The target is the homoprotocatechuate degradation operon regulator HpaR from Alphaproteobacteria, in a construct that may be a single domain of the protein.

Target sequence: MTDESSPLRQTRRSLPIALLRARETVMGPIRDMLASSGVNEQKWRILRVLQEQGPLELSQVASEACLLLSSLTRMVRPMEDEGLIVRSTPPEDRRKTVVAITAAGERLVRAHSGQSQAIFEQIELQFGAERLEQLLDLLQDLQSLDLRGPPHVGTQTGPGIGPSPA

Starting binder, a 76-residue minibinder: GPLPRLSQREAFDATMAAVENADEEAGRRLAAHLKQQYARLADDPDSDMDEQDYGFMIMILENFVAEEAERRRRQQ

In silico complex, binder last:
């Protein structure tokens, strides 16, 4: 038995490293696509969300674009200065900031829509459409884990998900 | 002077190299490098890495370094 129980081999099969590798595989081509336009991946994600869903509150944009709210807050003023988005404060709630895409932001997204679509079509073709749907389901299940609470002690039966607080 | 800024691709490649080669010292140096670079993030809105990117990669490197250090202690 040479090194079968080595932590290095277990680390190579670790979930965080696997997620990092997968993310780079999927997002690398997107970043290459964006290299000539002066828009980074984070700005692209924000614009895509706003184009698809319309105006949203900052916290909703952060959630949908998978950005920390602090990161989004730092990016909003420069993006507005570039003319890609606009901000407003609803009269009924001054604590809210609503963000909407501009015509310039929409043009930027449309300029890359064909290439973006081609990238995701290649992923689907090479990986398999059914396999991709299965992966997406597993990733969604993974997001439902309760890892920040106390460990469960064996009082629960059934499907293995904890009760959802109401 | 300050260390050169690593792009996301460069940081990713260096992270994978440290992990794949079991190079504890490279992992430690890279984690410190990325933390230094992260401290300047607020002044670079066009960075190709955000707070989540830095946090994720630094966490991976620090966990890797801790596991290598523990393996080394067990062998003594």
């Amino acid at each position: 038995m040479t090194d079968e129980s080595s932590p290095l081999r277990q680390t190579r099969r670790s979930l965080p490293i696997a997620l990092l590798r997968a993310r780079e595989t999927v997002m690398g081509p997107i970043r290459d696509m964006l290299a000539s336009s002066g828009v980074n991946e984070q700005k692209w994600r924000i614009l895509r969300v706003l184009q698809e869903q319309g105006p949203l509150e900052l916290s909703q944009v952060a959630s949908e674009a998978c950005l920390l709210l602090s990161s989004l807050t730092r990016m909003v003023r420069p993006m507005e200065d570039e003319g890609l988005i606009v901000r407003s404060t609803p009269p009924e709630d001054r604590r809210k900031t609503v963000v909407a895409i501009t015509a310039a932001g929409e043009r930027l997204v449309r300029a890359h829509s064909g290439q973006s679509q081609a990238i995701f079509e290649q992923i689907e073709l090479q990986f398999g459409a059914e396999r991709l749907e299965q992966l997406l389901d597993l990733l969604q299940d993974l997001q439902s884990l309760d890892l920040r609470g106390p460990p469960h002690v064996g009082t629960q039966t059934g499907p293995g998900i904890g009760p959802s607080p109401a | 002077g300050p260390l050169p800024r690593l792009s996301q691709r460069e940081a990713f490649d260096a992270t994978m190299a440290a992990v794949e080669n079991a190079d504890e010292e490279a992992g430690r140096r890279l984690a410190a490098h990325l933390k230094q670079q992260y401290a300047r993030l607020a002044d670079d809105p066009d960075s190709d890495m955000d707070e989540q990117d830095y946090g994720f990669m630094i966490m991976i490197l620090e966990n890797f370094v801790a596991e290598e250090a523990e393996r080394r202690r067990r062998q003594q």

Every structure and every binding outcome discussed here was computed, not measured.

The first round carried two mutations, M16K/R71Y, into the starting binder, our first template. M16, in helix 1, packed against the target's I17 and R21. R71, near the end of helix 3, lay against the target's P7. The binder with M16K/R71Y was predicted to underperform the template by a wide margin, so the template stayed as it was. The model found no trustworthy placement for this variant, which leaves no new contacts to read. A likely factor is that K16 would put a positive charge where an uncharged side chain had sat beside the target's own positive R21.

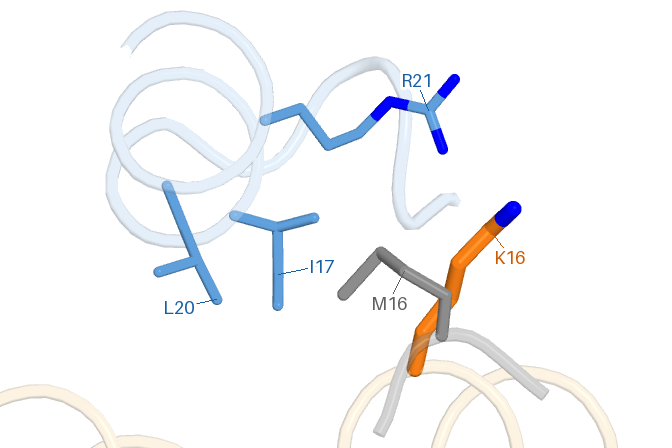
M16K in close-up, with the old side chain in gray, the new one in orange and the target's I17, L20 and R21 in blue. Only one of the repeated predictions is pictured each time, with dashes for its possible hydrogen bonds; the text follows the consensus of the predictions, so the two can differ.

The second round tried S7D/L41I. S7, in the loop before helix 1, had no lasting contact with the target, while L41, in helix 2, packed on the target's R74. S7D/L41I vs. the template: predicted stronger, and so the new template. D7 still touched nothing steadily, and I41 now met R74 through a backbone hydrogen bond. Elsewhere, D46 gained a backbone hydrogen bond to the target's N40 and D48 came to rest on its R31, while Q8 lost its hydrogen bond to R31 and D53 its bond to Q42. With gains and losses this mixed, the contacts do not say which mutation helped.

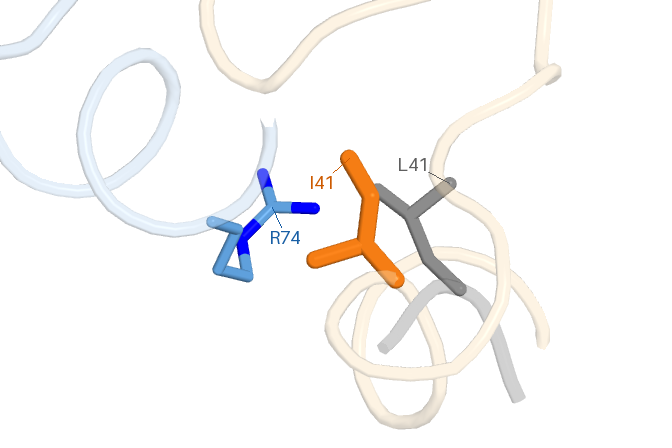
L41I in close-up, with the target's R74.

Next came D48W/Q52M. D48, in the loop before helix 3, packed on the target's R31; Q52, early in helix 3, made a side-chain hydrogen bond to the backbone of the target's C66. Introducing D48W/Q52M into the binder was predicted to lower its affinity for the target, and the template was kept. W48 turned up against the target's N40 instead of R31, and M52 still packed on C66 but without the hydrogen bond. Methionine's side chain is a poor hydrogen-bonding partner, which probably cost something here. D46 also lost its backbone bond to N40, although D50 gained a salt bridge with the target's R23.

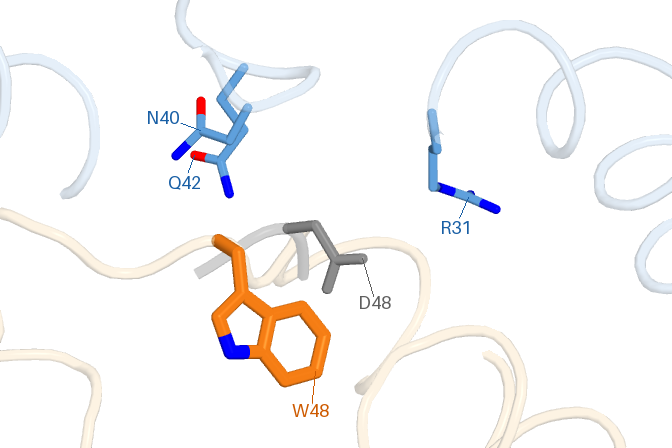
D48W in close-up, with the target's R31, N40 and Q42.

In the fourth round the mutations were D46E/E62R. D46, in the same loop, formed a salt bridge with the target's K43 and a backbone hydrogen bond to N40, with the like-charged E82 of the target close by. E62, in helix 3, had no steady target contact. The binder with D46E/E62R was predicted to fall far short of the template, which therefore stood. No reliable pose came back. Glutamate carries the same charge as aspartate, and E62 was not touching the target, so the earlier contacts do not explain so large a drop.

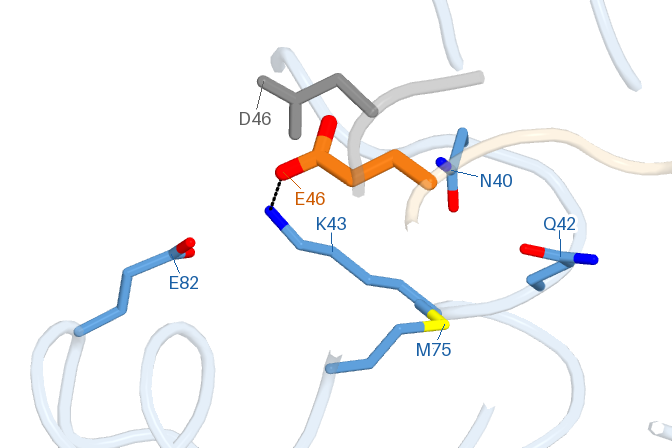
D46E in close-up, with the target's N40, Q42, K43, M75 and E82.

The fifth round returned to E62 and R71 with E62P/R71V. E62 still touched nothing on the target, and R71 now made only passing contact with the target's S6 and Q10. E62P/R71V vs. the template: predicted weaker, and not carried forward. The whole pose shifted. V71 packed on the target's L8 and P62 remained free of the target, while D46 lost its backbone hydrogen bond to N40 and F56 its packing on L19. Proline tends to disturb a helix when placed inside one, so E62P may have contributed to the shift, though R71V cannot be ruled out.

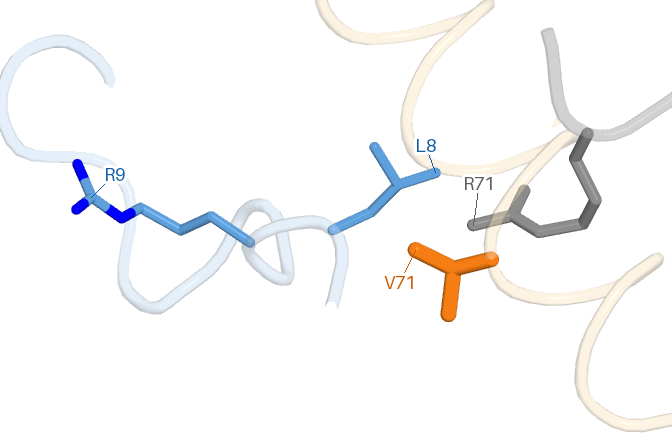
R71V in close-up, the old binder laid onto the new pose, with the target's L8 and R9.

Then came V19S/D50I. V19, in helix 1, packed on the target's T11. D50, in the loop leading to helix 3, packed on the target's Q42 and L67 and formed a salt bridge with its R45. Introducing V19S/D50I into the binder was predicted to lower its affinity for the target severely, so the template did not change. The variant had no dependable pose. One plausible reason is that isoleucine's side chain can form neither a salt bridge nor a hydrogen bond in this polar stretch of loop.

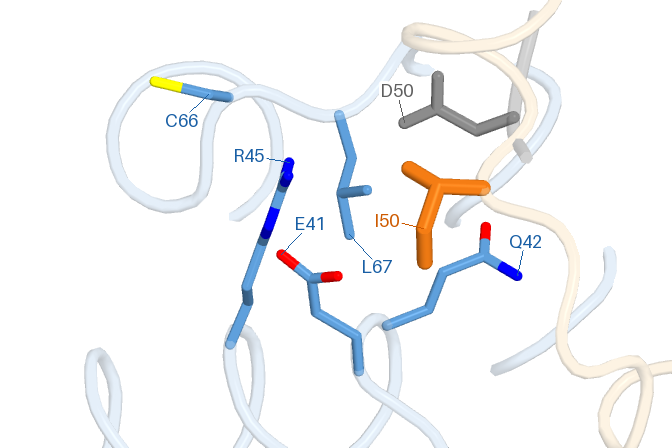
D50I in close-up, with the target's E41, Q42, R45, C66 and L67.

The seventh round paired Q8S/R71L. Q8, at the start of helix 1, packed on the target's R31, and R71 still only brushed S6 and Q10. The binder with Q8S/R71L was predicted to do much worse than the template, and it was set aside. Again the model gave no placement worth interpreting. Serine is shorter than glutamine, so S8 would probably cover less of R31; what R71L did by itself is unknown.

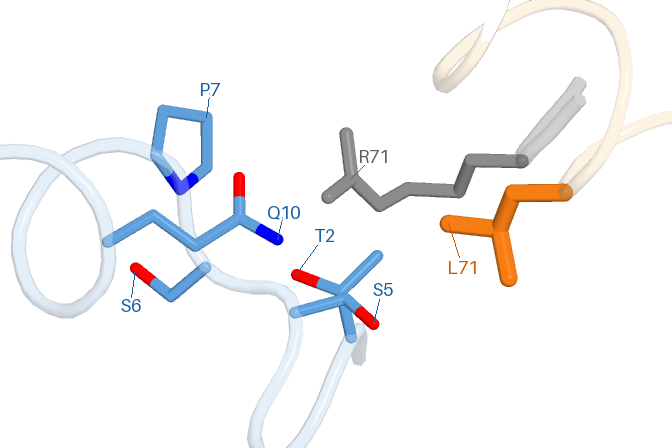
R71L in close-up, the variant laid onto the earlier design's pose, with the target's T2, S5, S6, P7 and Q10.

The eighth round made the mutations D50N/M57R. D50 had its packing on the target's Q42 and L67 and its salt bridge with R45; M57, in helix 3, packed on the target's L20. D50N/M57R vs. the template: predicted stronger, and the pair was carried forward. N50 kept the packing on Q42 and L67 but gave up the salt bridge. R57 still packed on L20, now with its charge near the target's like-charged R23. D48 also let go of R31, and F56 of L19. On paper these look like losses, so the contacts do not account for the gain.

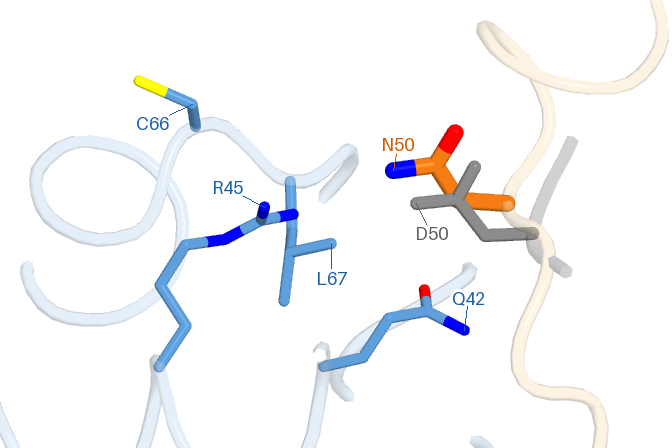
D50N in close-up, with the target's Q42, R45, C66 and L67.

With that new template, the next mutations were F12M/E51P. F12, in helix 1, packed on the target's L20, R21 and E24. E51, at the start of helix 3, had a hydrogen bond to the target's S71 and a salt bridge with its R74. Introducing F12M/E51P into the binder was predicted to lower its affinity for the target by a large amount, so neither mutation was kept. No confident structure emerged. Proline has no acidic group to pair with R74, one likely cost, while F12M removed an aromatic ring in the same step.

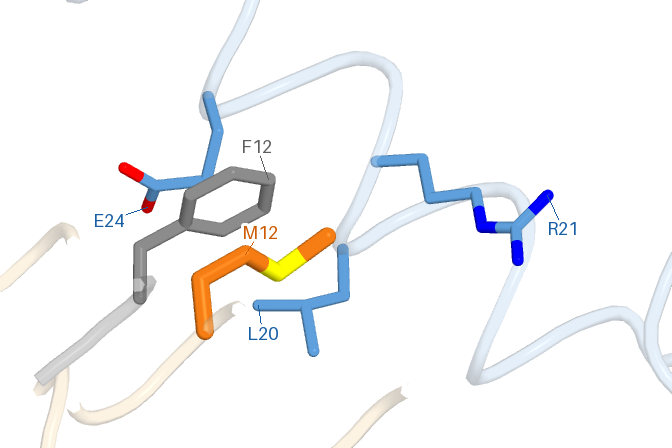
F12M in close-up, with the target's L20, R21 and E24.

The tenth round altered two charged residues of helix 1 with R9I/E20H. R9 formed a salt bridge with the target's D32, and E20 one with the target's R21. The binder with R9I/E20H was predicted to underperform the template heavily, and the template held. The model could not place it convincingly. Isoleucine has no charge to offer D32, which probably hurt, but the two positions were changed together and their effects cannot be separated.

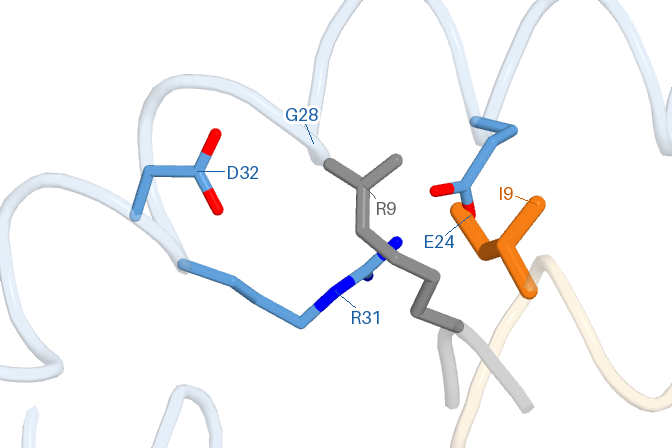
R9I in close-up, the variant laid onto the earlier design's pose, with the target's E24, G28, R31 and D32.

Round eleven brought in S47R/E67R. S47, in the loop before helix 3, made backbone hydrogen bonds to the target's N40 and Q42; E67, late in helix 3, had no steady contact. S47R/E67R vs. the template: predicted weaker, so the template was retained. R47 kept the backbone bond to N40 and added a hydrogen bond to S71, but it also came close to the target's R74. Two positive charges side by side repel, a likely part of the penalty. R67 packed on the target's L8, I41 lost its packing on R74, and D46 its backbone bond to N40.

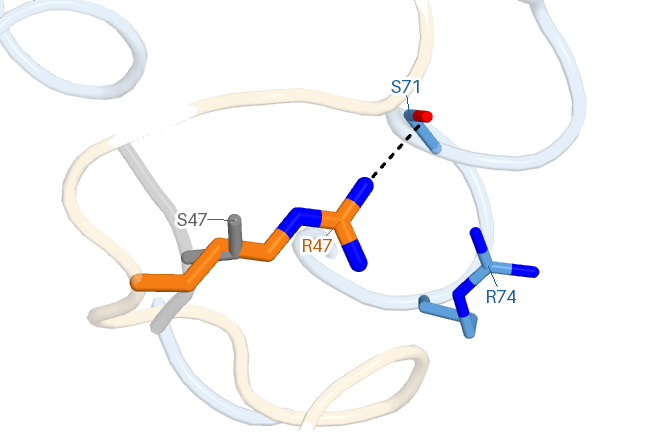
S47R in close-up, with the target's S71 and R74.

The twelfth round was Q8L/D48A. Q8 now made a hydrogen bond to the target's R23 as well as packing on R31, and D48 made a backbone hydrogen bond to the target's Q42. Introducing Q8L/D48A into the binder was predicted to lower its affinity for the target greatly, and it went no further. There was no pose to rely on. Leucine cannot replace glutamine's side-chain hydrogen bond, which may be part of the story; D48A's share is unresolved.

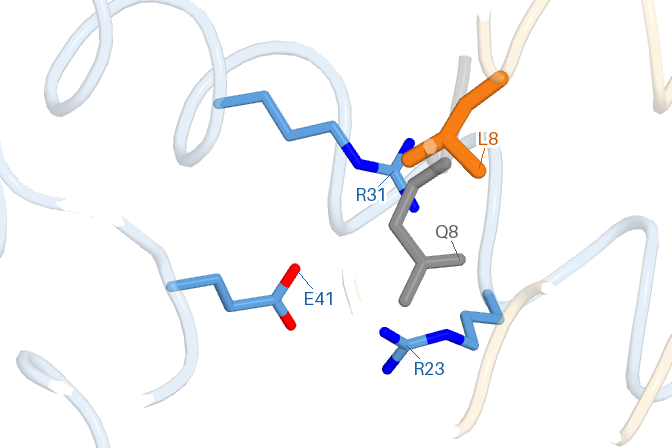
Q8L in close-up, with the target's R23, R31 and E41.

Round thirteen tested T15I/Y38K. T15, in helix 1, barely reached the target's L20, and Y38, in helix 2, had no lasting contact. The binder with T15I/Y38K was predicted to outbind the template and took its place. I15 packed properly on L20, while K38 still touched nothing. Q8 gained hydrogen bonds to the target's R31 and E41, though I41 lost its packing on R74 and D46 its backbone bond to N40. A larger, greasier side chain against a leucine is a reasonable explanation, but Y38K came along with it.

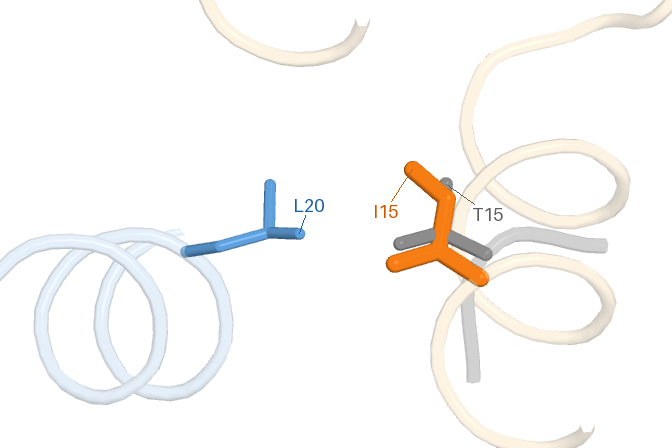
T15I in close-up, with the target's L20.

Next, D46E was tried again, this time as D46E/R57F. D46 held its salt bridge with K43, close to E82, and R57 packed on L20 near the like-charged R23. D46E/R57F vs. the template: predicted weaker, and the template was unchanged. E46 kept the salt bridge and gained a backbone hydrogen bond to N40; F57 still packed on L20, free of any clash of charge with R23. The local contacts therefore look no poorer. Farther off, Q8 lost its hydrogen bonds to R31 and E41, and M16 its packing on I17, which may be where the cost lies.

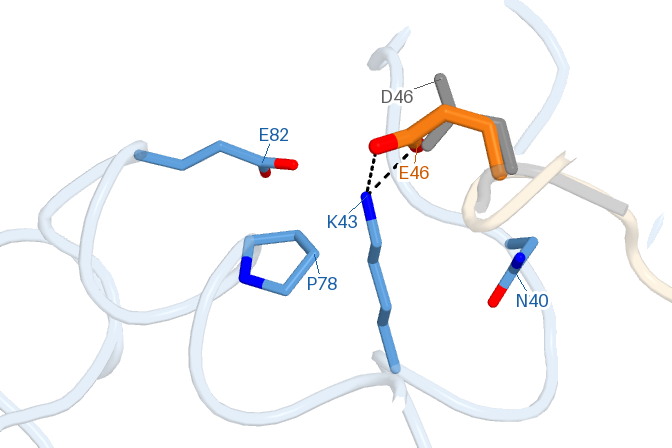
D46E in close-up, with the target's N40, K43, P78 and E82.

The fifteenth round used F12Y/R57D. F12 was packed on the target's L20, R21 and E24, and R57 lay on L20 beside R23. Introducing F12Y/R57D into the binder was predicted to lower its affinity for the target strongly, and the template survived. Y12 kept all of the old residue's contacts. D57 formed a salt bridge with R23 but also sat near the target's E24, where two negative charges would repel, a possible reason for the loss. Q8's hydrogen bonds to R31 and E41 disappeared too.

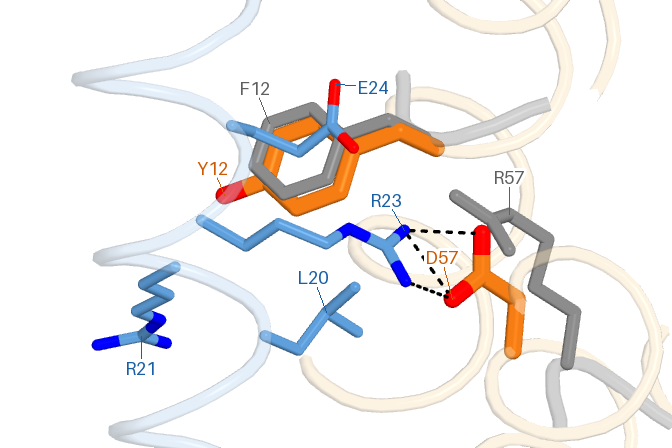
F12Y and R57D in close-up, with the target's L20, R21, R23 and E24.

In round sixteen the mutations were R9M/F12V. R9 by now made only slight contact with the target's E24 and R31, and F12 had its usual three neighbors. The binder with R9M/F12V was predicted to fall well below the template, so it was not adopted. M9 had no steady contact, and V12 kept L20 and E24 but lost R21. I15 also came away from L20. Valine is smaller than phenylalanine and has no ring, so it probably fills this site less well.

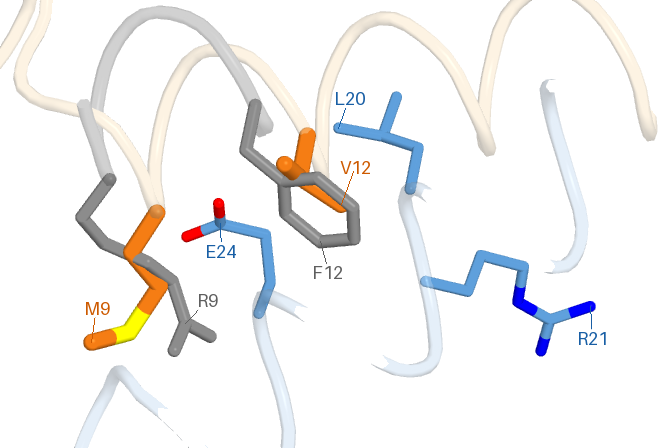
F12V and R9M in close-up, with the target's L20, R21 and E24.

Round seventeen tried F12I/E51D. F12 again packed on L20, R21 and E24, and E51 held its hydrogen bond to S71 and its salt bridge with R74. F12I/E51D vs. the template: predicted much weaker, and the template remained. I12 lost R21, I15 lost L20, and D51 kept the salt bridge but not the bond to S71. Aspartate is one carbon shorter than glutamate, which may explain that lost bond.

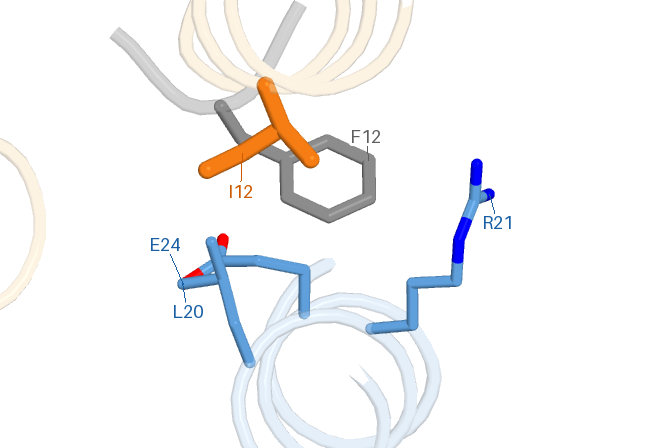
F12I in close-up, with the target's L20, R21 and E24.

That was the last round. The best design is the template from round thirteen, carrying S7D, T15I, Y38K, L41I, D50N and M57R, and it was predicted to bind far better than the starting binder.

Best design: GPLPRLDQREAFDAIMAAVENADEEAGRRLAAHLKQQKARIADDPDSDMNEQDYGFRIMILENFVAEEAERRRRQQ

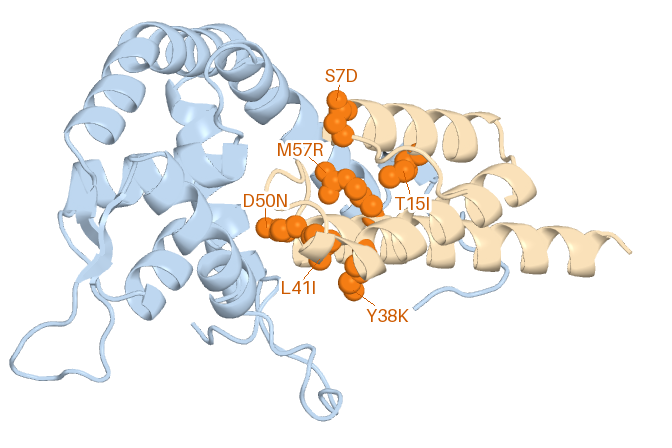
The whole final complex, with the target in pale blue, the binder in pale orange and the side chains that differ from the start as orange spheres.

What does this target want from a binder, as far as the predictions go? Along helix 1, they favor a greasy face against the target's I17, L20 and the carbon-rich parts of R21. F12, I15, M16 and V19 supply it, joined by F56, M59 and I60 from helix 3. Phenylalanine looks hard to replace at 12: methionine, tyrosine, valine and isoleucine all came with large predicted losses, though each had a partner mutation. Lysine at 16 and serine at 19 also appeared only in much weaker pairs.

Around that core, the target asks for matched polar and charged groups. Q8 serves R31 and E41, E20 pairs with R21, D46 with K43, D53 with R23, and E51 with R74 and S71. Keep glutamine at 8, since serine and leucine both sat in far weaker variants, and keep glutamate at 51, where even aspartate did. In the loop, asparagine at 50 suits Q42, and a small residue at 47 avoids crowding R74 with another positive charge. Arginine at 57 belongs to the best design even though it lies near R23, and phenylalanine and aspartate there both came with losses; the contacts do not show why.

Avoid, then, shrinking the greasy face, placing positive charge beside the target's arginines without a good reason, and putting proline into helix 3. Treat positions 62 and 71 with care as well: their mutations all sat in weaker pairs, despite little or no target contact in most templates. Because every round changed two residues at once, these are leanings to test one mutation at a time.